Designing a nanobody against a putative transcriptional regulator

The target is a putative transcriptional regulator from Desulfitobacterium: MGVKNRLKEIRHQMFFDKKKDIAEFLGLAPANYSRYEHQHVQPSLEMALKMARKLNMKVEDIVYLEESPDE

The starting nanobody, numbered sequentially along its chain, is: QVQLVESGGGLVQAGGSLRLSCAASGFTSSFARMHWYRQAPGKEREWVAAIVITIGRTHYADSVKGRFTISRDNAKNTVYLQMNSLKPEDTAVYYCNVQIGLIFRGGKQYWGQGTQVTVSS

Modelled complex:
């Protein structure tokens, strides 16, 4: 339970074929982007807001709080 | 109400060029992807090209890469498909499609009525 991100889905829907392509677009090292995409680490609030600006999206479309209906 | 109107189809000789237009209305500054699809007689509809409206990123099917260019005119809310070096196998009805919103956020798609492109030998 915690913060998750939708970067994998966003990458595909915005036609970034490789992780390095979206990493370059976002100004990130490919290894750091890959850790976000695989959910090994989550972007900080500042990083998520920067991603939202570059992708022209709402931050809530990029990161979200994973919830359980019964938790 | 989202509406898509294609235009610019016609008859052209092989090696020629055409520019298709897809005029869009009924949606504003939201995440959207505009696509061109085509369907030749007796074939399944196939994807041709796409543009992400918000960031301008483009993508093309291998069969048209290097010959077709998708673009957008923000002032006219219109997406174009510039088709160069046309071949008889490009003959099809070309459809505009828009996908509004992220798919996992309940995104919706809409289709135009299509425009005929015929490429003669």
């Amino acid at each position: 339970m915690g913060v998750k991100n939708r970067l994998k889905e966003i990458r595909h829907q915005m036609f970034f074929d490789k992780k390095k392509d979206i990493a370059e677009f976002l100004g990130l090292a490919p290894a750091n982007y890959s850790r976000y995409e695989h959910q090994h680490v989550q972007p900080s609030l500042e990083m998520a807001l920067k991603m939202a600006r570059k992708l022209n999206m709402k931050v809530e479309d990029i990161v979200y709080l994973e919830e359980s209906p019964d938790e | 109400q989202v509406q898509l109107v294609e235009s610019g189809g016609g008859l052209v000789q092989a090696g020629g060029s055409l520019r298709l237009s897809c005029a869009a209305s009924g949606f504003t500054s939201s995440f959207a992807r505009m696509h061109w699809y085509r369907q030749a007689p007796g074939k399944e509809r196939e994807w041709v090209a796409a543009i992400v409206i918000t960031i301008g990123r483009t993508h093309y099917a291998d069969s048209v890469k290097g010959r077709f260019t998708i673009s957008r005119d923000n002032a006219k809310n219109t997406v174009y498909l510039q088709m160069n070096s046309l071949k008889p196998e490009d003959t099809a009805v070309y459809y505009c499609n828009v996908q509004i919103g992220l798919i996992f956020r309940g995104g919706k798609q809409y289709w135009g009525q299509g425009t005929q492109v015929t490429v003669s030998s």

All structures and outcomes here are computed predictions, and no binding has been measured.

1. The nanobody's His59, in CDR2, rests against target Phe15. Does H59N make the association less stable? Result: No, the predicted association becomes more stable, and this candidate becomes the working design. Asn59 rests against the same ring, so the contacts do not explain the gain.

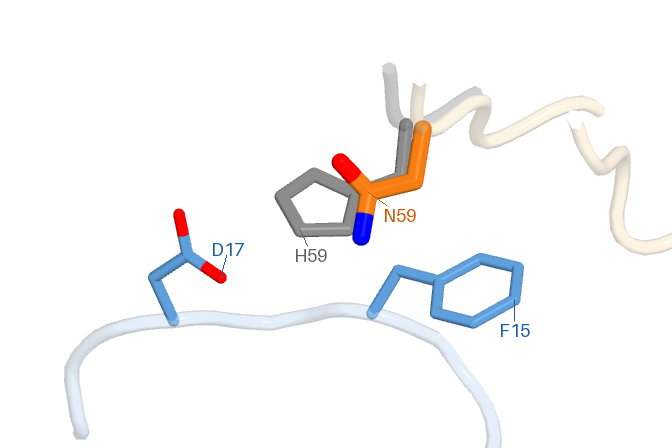
H59N beside target Phe15 and Asp17, with the old side chain gray, the new one orange and target residues blue. Only one of the repeated predictions is pictured each time, with dashes for its possible hydrogen bonds; the text follows the consensus of the predictions, so the two can differ.

2. Asn59 now lies against target Phe15. If N59D were the only difference from the working design, would binding remain the same? Result: No, predicted binding decreases, so Asn59 stays. Asp59 keeps the contact, while binder Arg33 and Leu102 gain packing on target Phe15 and Gln13, respectively. A negative charge may suit this aromatic neighbor less well than neutral asparagine does.

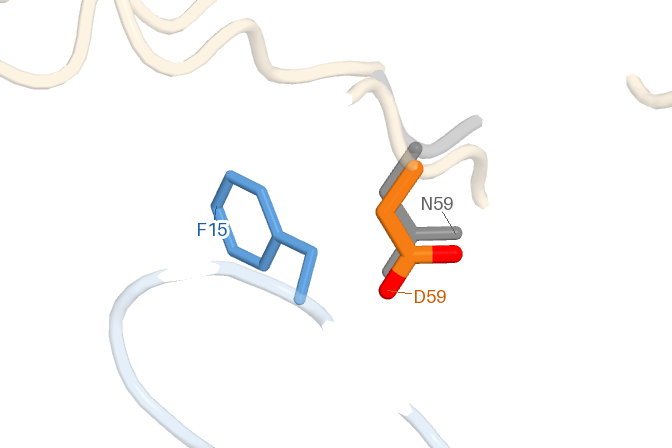
N59D beside target Phe15.

3. Binder Arg57 hydrogen-bonds to the backbone of target Met14 and Phe15 and leans on Phe16. Binder Thr58 grazes target Phe15, and the nanobody's Ile103 meets target Gln13 through packing and a backbone hydrogen bond. Are R57I, T58I and I103S together harmful or helpful? Result: Very harmful to the modelled complex, and they are dropped. The nanobody can no longer be placed reliably. Losing arginine's hydrogen bonds may contribute, but this candidate cannot separate the mutations.

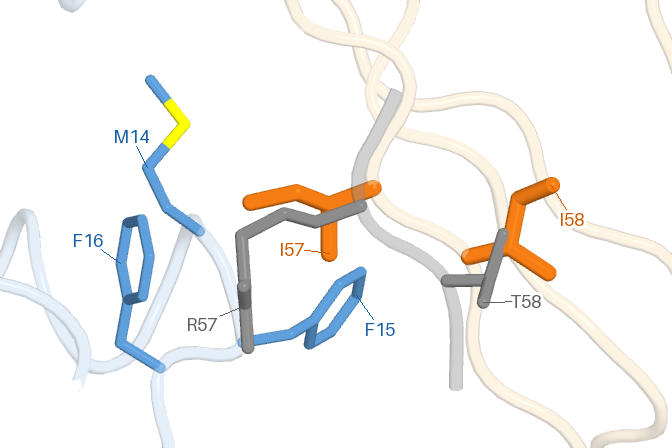
R57I and T58I near target Met14, Phe15 and Phe16.

4. Ile103, in CDR3, contacts target Gln13 with both side chain and backbone. Is I103T deleterious to binding? Result: No, it is predicted to be neutral, and Ile103 stays. Threonine keeps the backbone bond and trades packing for a further hydrogen bond to that glutamine, apparently an even exchange.

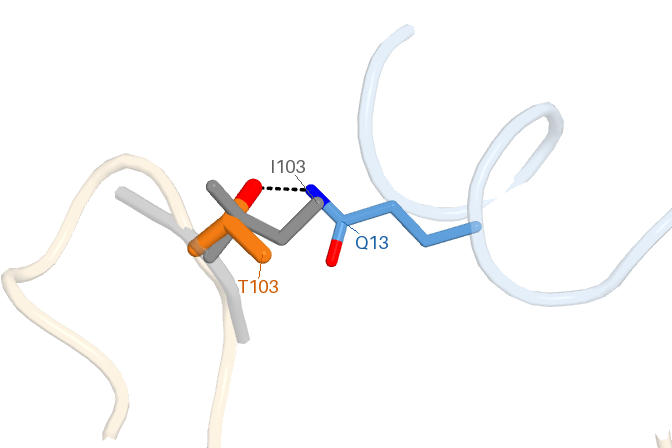
I103T beside target Gln13.

5. In CDR2, Val52 sits against target Met14 and Phe15, and Thr54 against target Asn56, while Ile51 and Thr58 only brush target Phe15. Do I51L, V52W, T54I and T58F leave binding intact? Result: No, they severely impair predicted binding and are discarded. No dependable bound arrangement emerges. Tryptophan may be too bulky for valine's space, though any of the mutations could contribute.

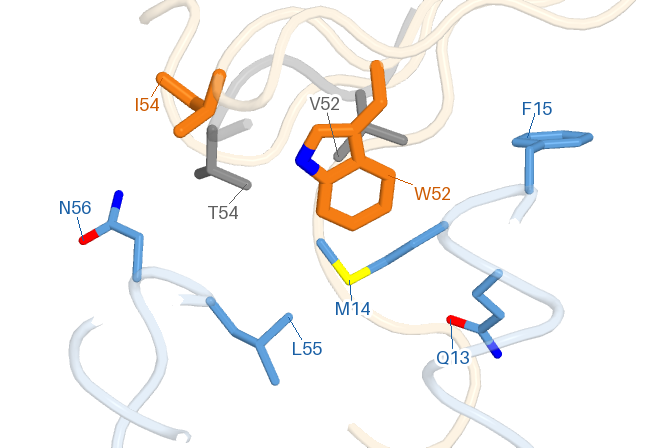
V52W and T54I near target Met14, Phe15 and Asn56.

6. Binder Ile55 nestles among target Met14, Phe16, Phe25 and Leu55. Binder Thr58 skims target Phe15, and binder Ile103 holds target Gln13. Do I55M, T58P and I103G make the association less stable? Result: Yes, the computed association is less stable, and the working design stands. The binding geometry becomes uncertain. Proline restricts a backbone and glycine loosens it, so altered loop shapes are a possible cause.

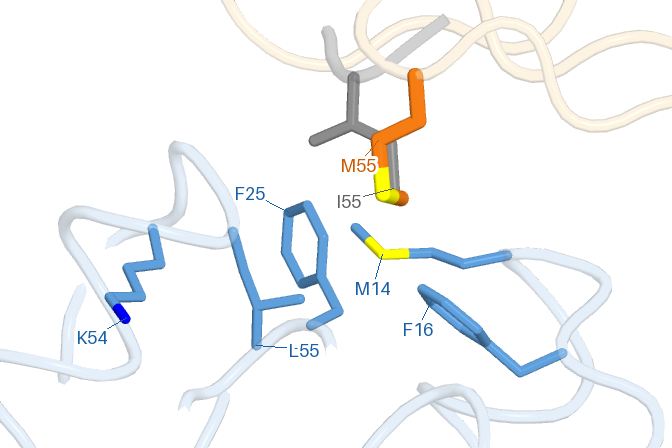
I55M among target Met14, Phe16, Phe25 and Leu55.

7. Phe104, in CDR3, lies against target Arg6 and Glu9. With F104H as the only difference, would binding remain the same? Result: Yes, predicted binding is about the same, and Phe104 stays. Histidine retains only the packing on target Glu9, suggesting that a smaller, more polar ring is tolerated.

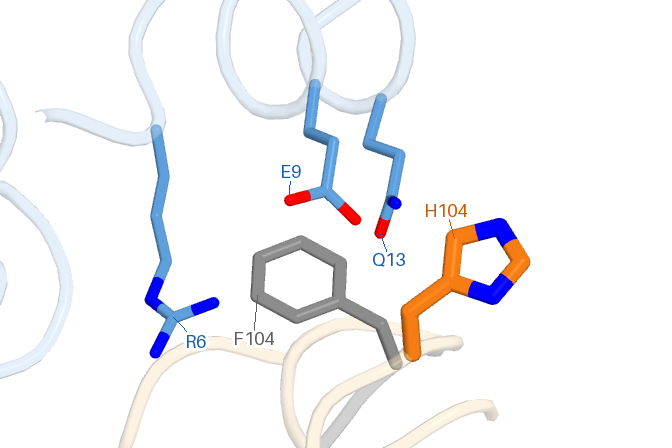
F104H near target Arg6, Glu9 and Gln13.

8. Binder Arg57 bonds to the target backbone at Met14 and Phe15 and touches target Phe16. Is R57I alone harmful or helpful? Result: Harmful in the prediction, so Arg57 stays. The model finds no reliable placement. Isoleucine's side chain cannot donate hydrogen bonds, which probably removes an anchor to the target backbone.

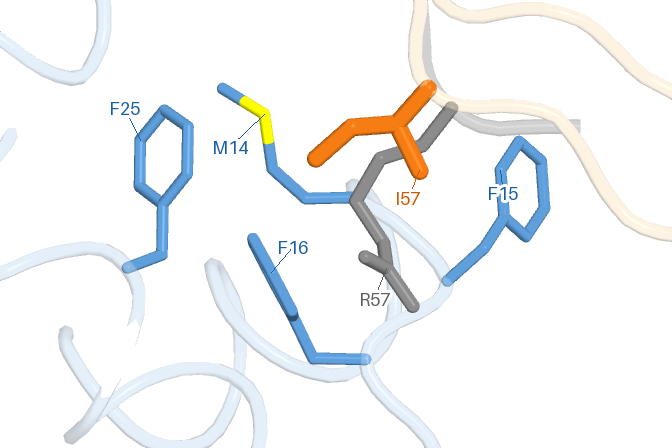
R57I near target Met14, Phe15 and Phe16.

9. On the binder, Arg33 hydrogen-bonds to target Gln13, Asn59 touches target Phe15, Leu102 meets target Ile10 and Met57, and Phe104 meets target Arg6 and Glu9. Are R33I, N59H, L102F and F104W deleterious to binding? Result: No, they are predicted to be advantageous, and all enter the working design. Ile33 and the restored His59 pack against target Phe15, Phe102 against target Met57 and Asp61, and Trp104 across target Arg6, Glu9, Ile10 and Gln13. Binder Thr54 and Arg105 gain hydrogen bonds to target Asn56 and Glu60, respectively. Broader nonpolar packing plausibly helps, but no single mutation can take the credit.

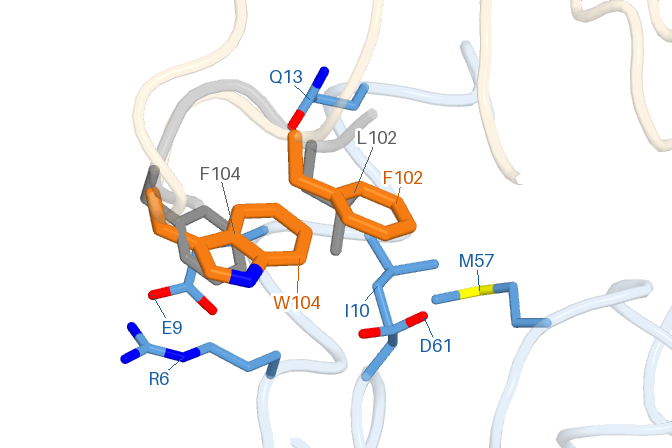
F104W and L102F near target Arg6, Glu9, Ile10, Gln13, Met57 and Asp61.

10. Binder His35 grazes target Phe15, while binder Arg105 forms a salt bridge with target Asp61 and bonds to the backbone of target Glu60. Do H35N and R105E leave binding intact? Result: Yes, predicted binding is essentially untouched, and the pair is not adopted. Asn35 makes no lasting contact, and Glu105 puts a like charge near target Asp61. The salt bridge seems dispensable, perhaps because water screens these charges.

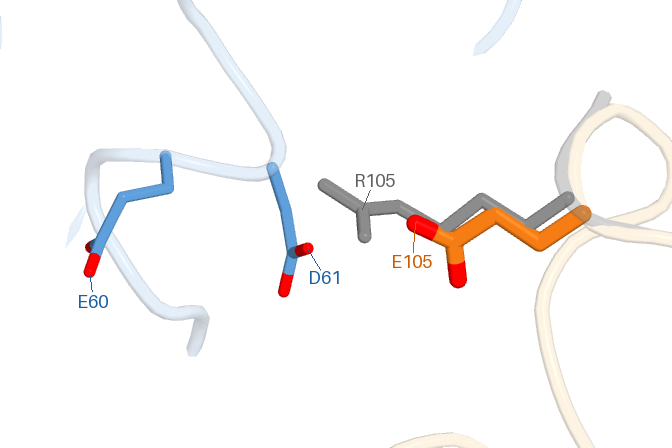
R105E beside target Glu60 and Asp61.

11. In CDR3, Gln99 brushes target Gln13, Ile100 has no consistent contact, and Ile103 packs and bonds with that same target residue. Do Q99E, I100V and I103V make the association less stable? Result: No, the modelled association becomes more stable, and all are carried forward. Val103 keeps isoleucine's contacts, while binder Glu99 and the Gly101 backbone gain hydrogen bonds to target Gln13. This richer network may explain the combined gain, despite some lost packing elsewhere.

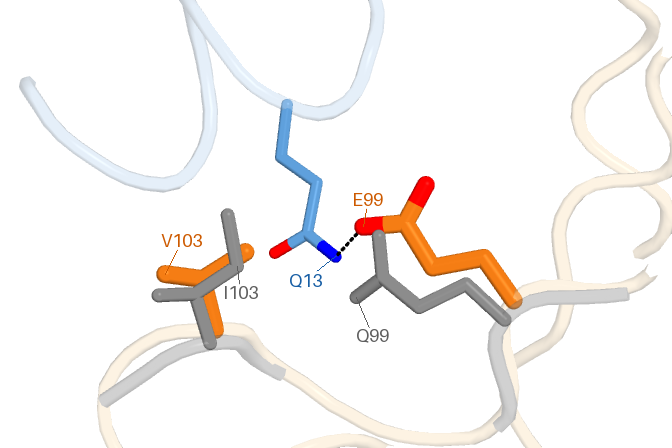
I103V and Q99E around target Gln13.

12. On the binder, Val52 contacts target Met14 and Phe15, Arg57 engages target Phe15 and Phe16, and Trp104 covers target Arg6, Glu9 and Ile10. If V52W, R57V and W104R were the only differences, would binding remain the same? Result: No, predicted binding falls sharply, and none is kept. Without a trustworthy bound structure the cause is uncertain, though crowding, a lost hydrogen bond and lost aromatic packing are all plausible.

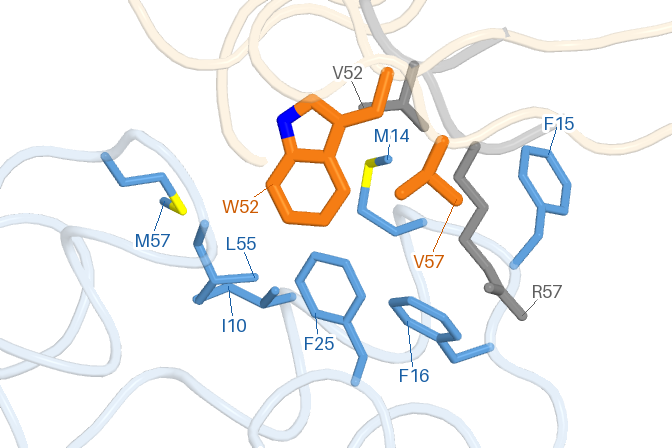
V52W and R57V near target Met14, Phe15 and Phe16.

13. Binder Phe31 rests on target Gln13 and Met14, binder Glu99 and Gly101 hydrogen-bond to that glutamine, and binder Phe102 meets target Met57 and Asp61. Are F31Y, E99V, G101E and F102M harmful or helpful? Result: Very harmful to the predicted complex, so they are dropped. Tyr31 bonds to target Gln13 and Met102 touches target Gln13 and Met57, but Val99 and Glu101 lack the earlier hydrogen bonds. Those losses probably outweigh the new contacts.

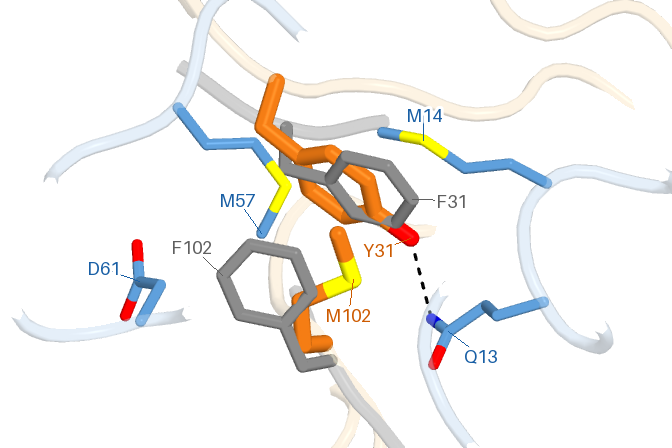
F102M and F31Y near target Gln13, Met14, Met57 and Asp61.

14. Binder Phe31, Ile33 and Gly101 all contact target Gln13, while binder Phe102 lies on target Met57 and Asp61. Are F31Y, I33V, G101D and F102V deleterious to binding? Result: Yes, strongly so in the prediction, and the working design stands. Tyr31 bonds to the backbone of target Gln13, but binder Asp101 and the unchanged Glu99 lose their bonds to that residue. Val33 and Val102 also pack less. A side chain at binder position 101 may disrupt the network, although no candidate tests this alone.

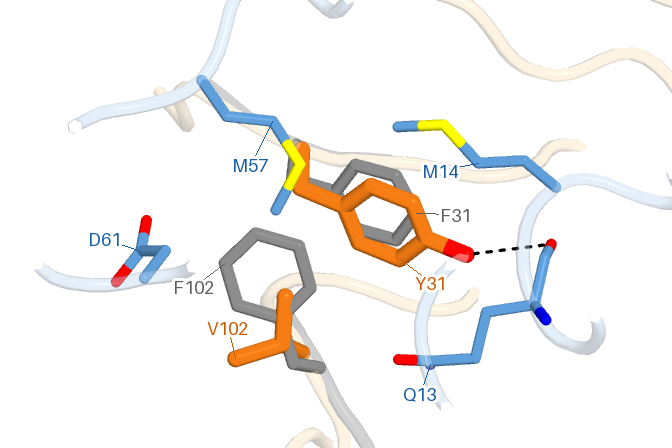
F31Y and F102V near target Gln13, Met14, Met57 and Asp61.

15. Binder Ile53 and Gly107 make no persistent contact with the target. Do I53L and G107S leave binding intact? Result: Yes, and they improve predicted binding, so both join the working design. Neither new residue makes steady contact either. The contacts leave the gain unexplained, though an effect on loop shape is possible.

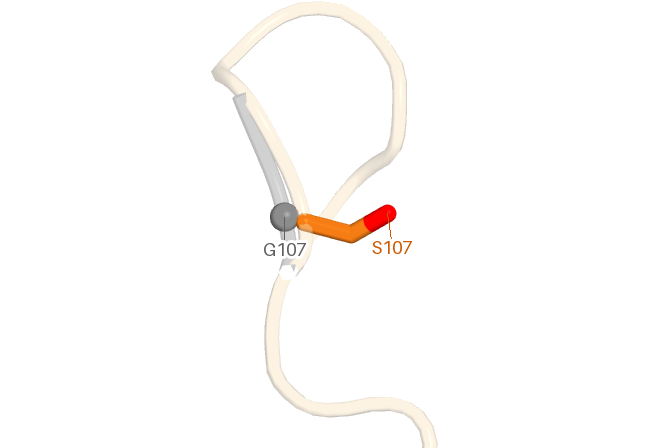
G107S, with no target residue close enough to be drawn.

16. On the binder, Phe31 touches target Gln13 and Met14, Thr54 bonds to target Asn56, Arg57 bonds to the backbone of target Phe15, and Phe102 covers target Met57 and Asp61. Do F31L, T54I, R57I and F102L make the association less stable? Result: Yes, the predicted association is far less stable, and they are rejected. Leu102 keeps its partners, but Leu31 loses target Met14, and Ile54 and Ile57 pack without hydrogen bonds. R57I probably contributes, since it is also unfavorable alone in candidate 8.

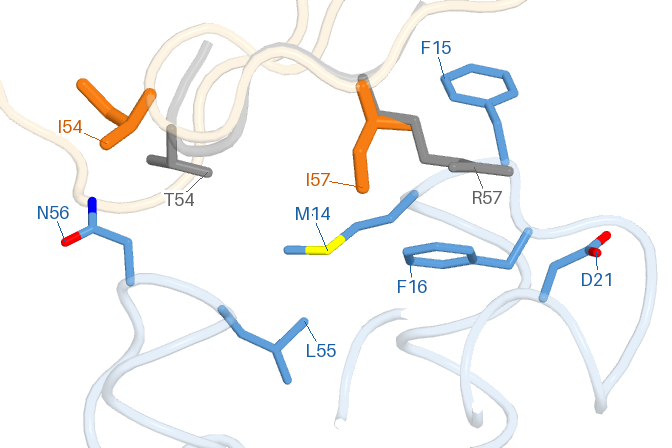
R57I and T54I near target Phe15, Phe16 and Asn56.

The best design is candidate 15, predicted to bind far better than the start. It carries R33I, I53L, Q99E, I100V, L102F, I103V, F104W and G107S: QVQLVESGGGLVQAGGSLRLSCAASGFTSSFAIMHWYRQAPGKEREWVAAIVLTIGRTHYADSVKGRFTISRDNAKNTVYLQMNSLKPEDTAVYYCNVEVGFVWRGSKQYWGQGTQVTVSS

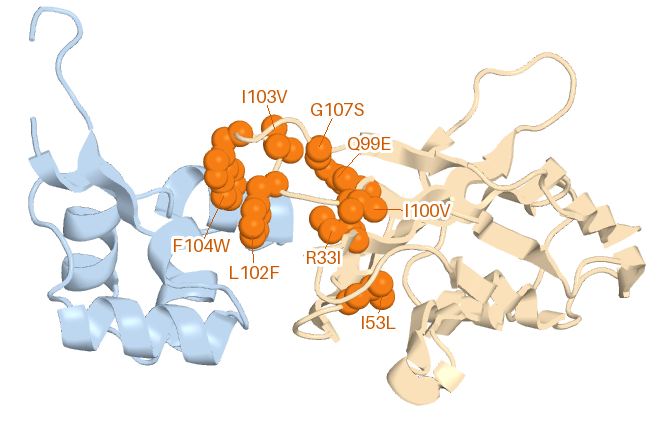
The final complex, with the target pale blue, the binder pale orange and side chains that differ from the start as orange spheres.

The predictions favor a binder that covers target Met14, Phe15 and Phe16 with nonpolar side chains, here Phe31, Ile33, Ala50, Val52 and Ile55, while its Arg57 hydrogen-bonds to the target backbone. They also favor hydrogen bonds to target Gln13 from binder Glu99 and the backbones of Gly101 and Val103. Aromatic residues at binder positions 102 and 104 extend the packing to target Met57 and Ile10, although their benefit, like that of Glu99, appears only in combination.

The models tolerate threonine at binder position 103, histidine in place of Phe104, and loss of the Arg105 salt bridge. They argue directly against isoleucine at 57 and aspartate at 59. Less certainly, because the evidence comes from grouped mutations, they favor keeping position 52 small, threonine at 54 and glycine at 101.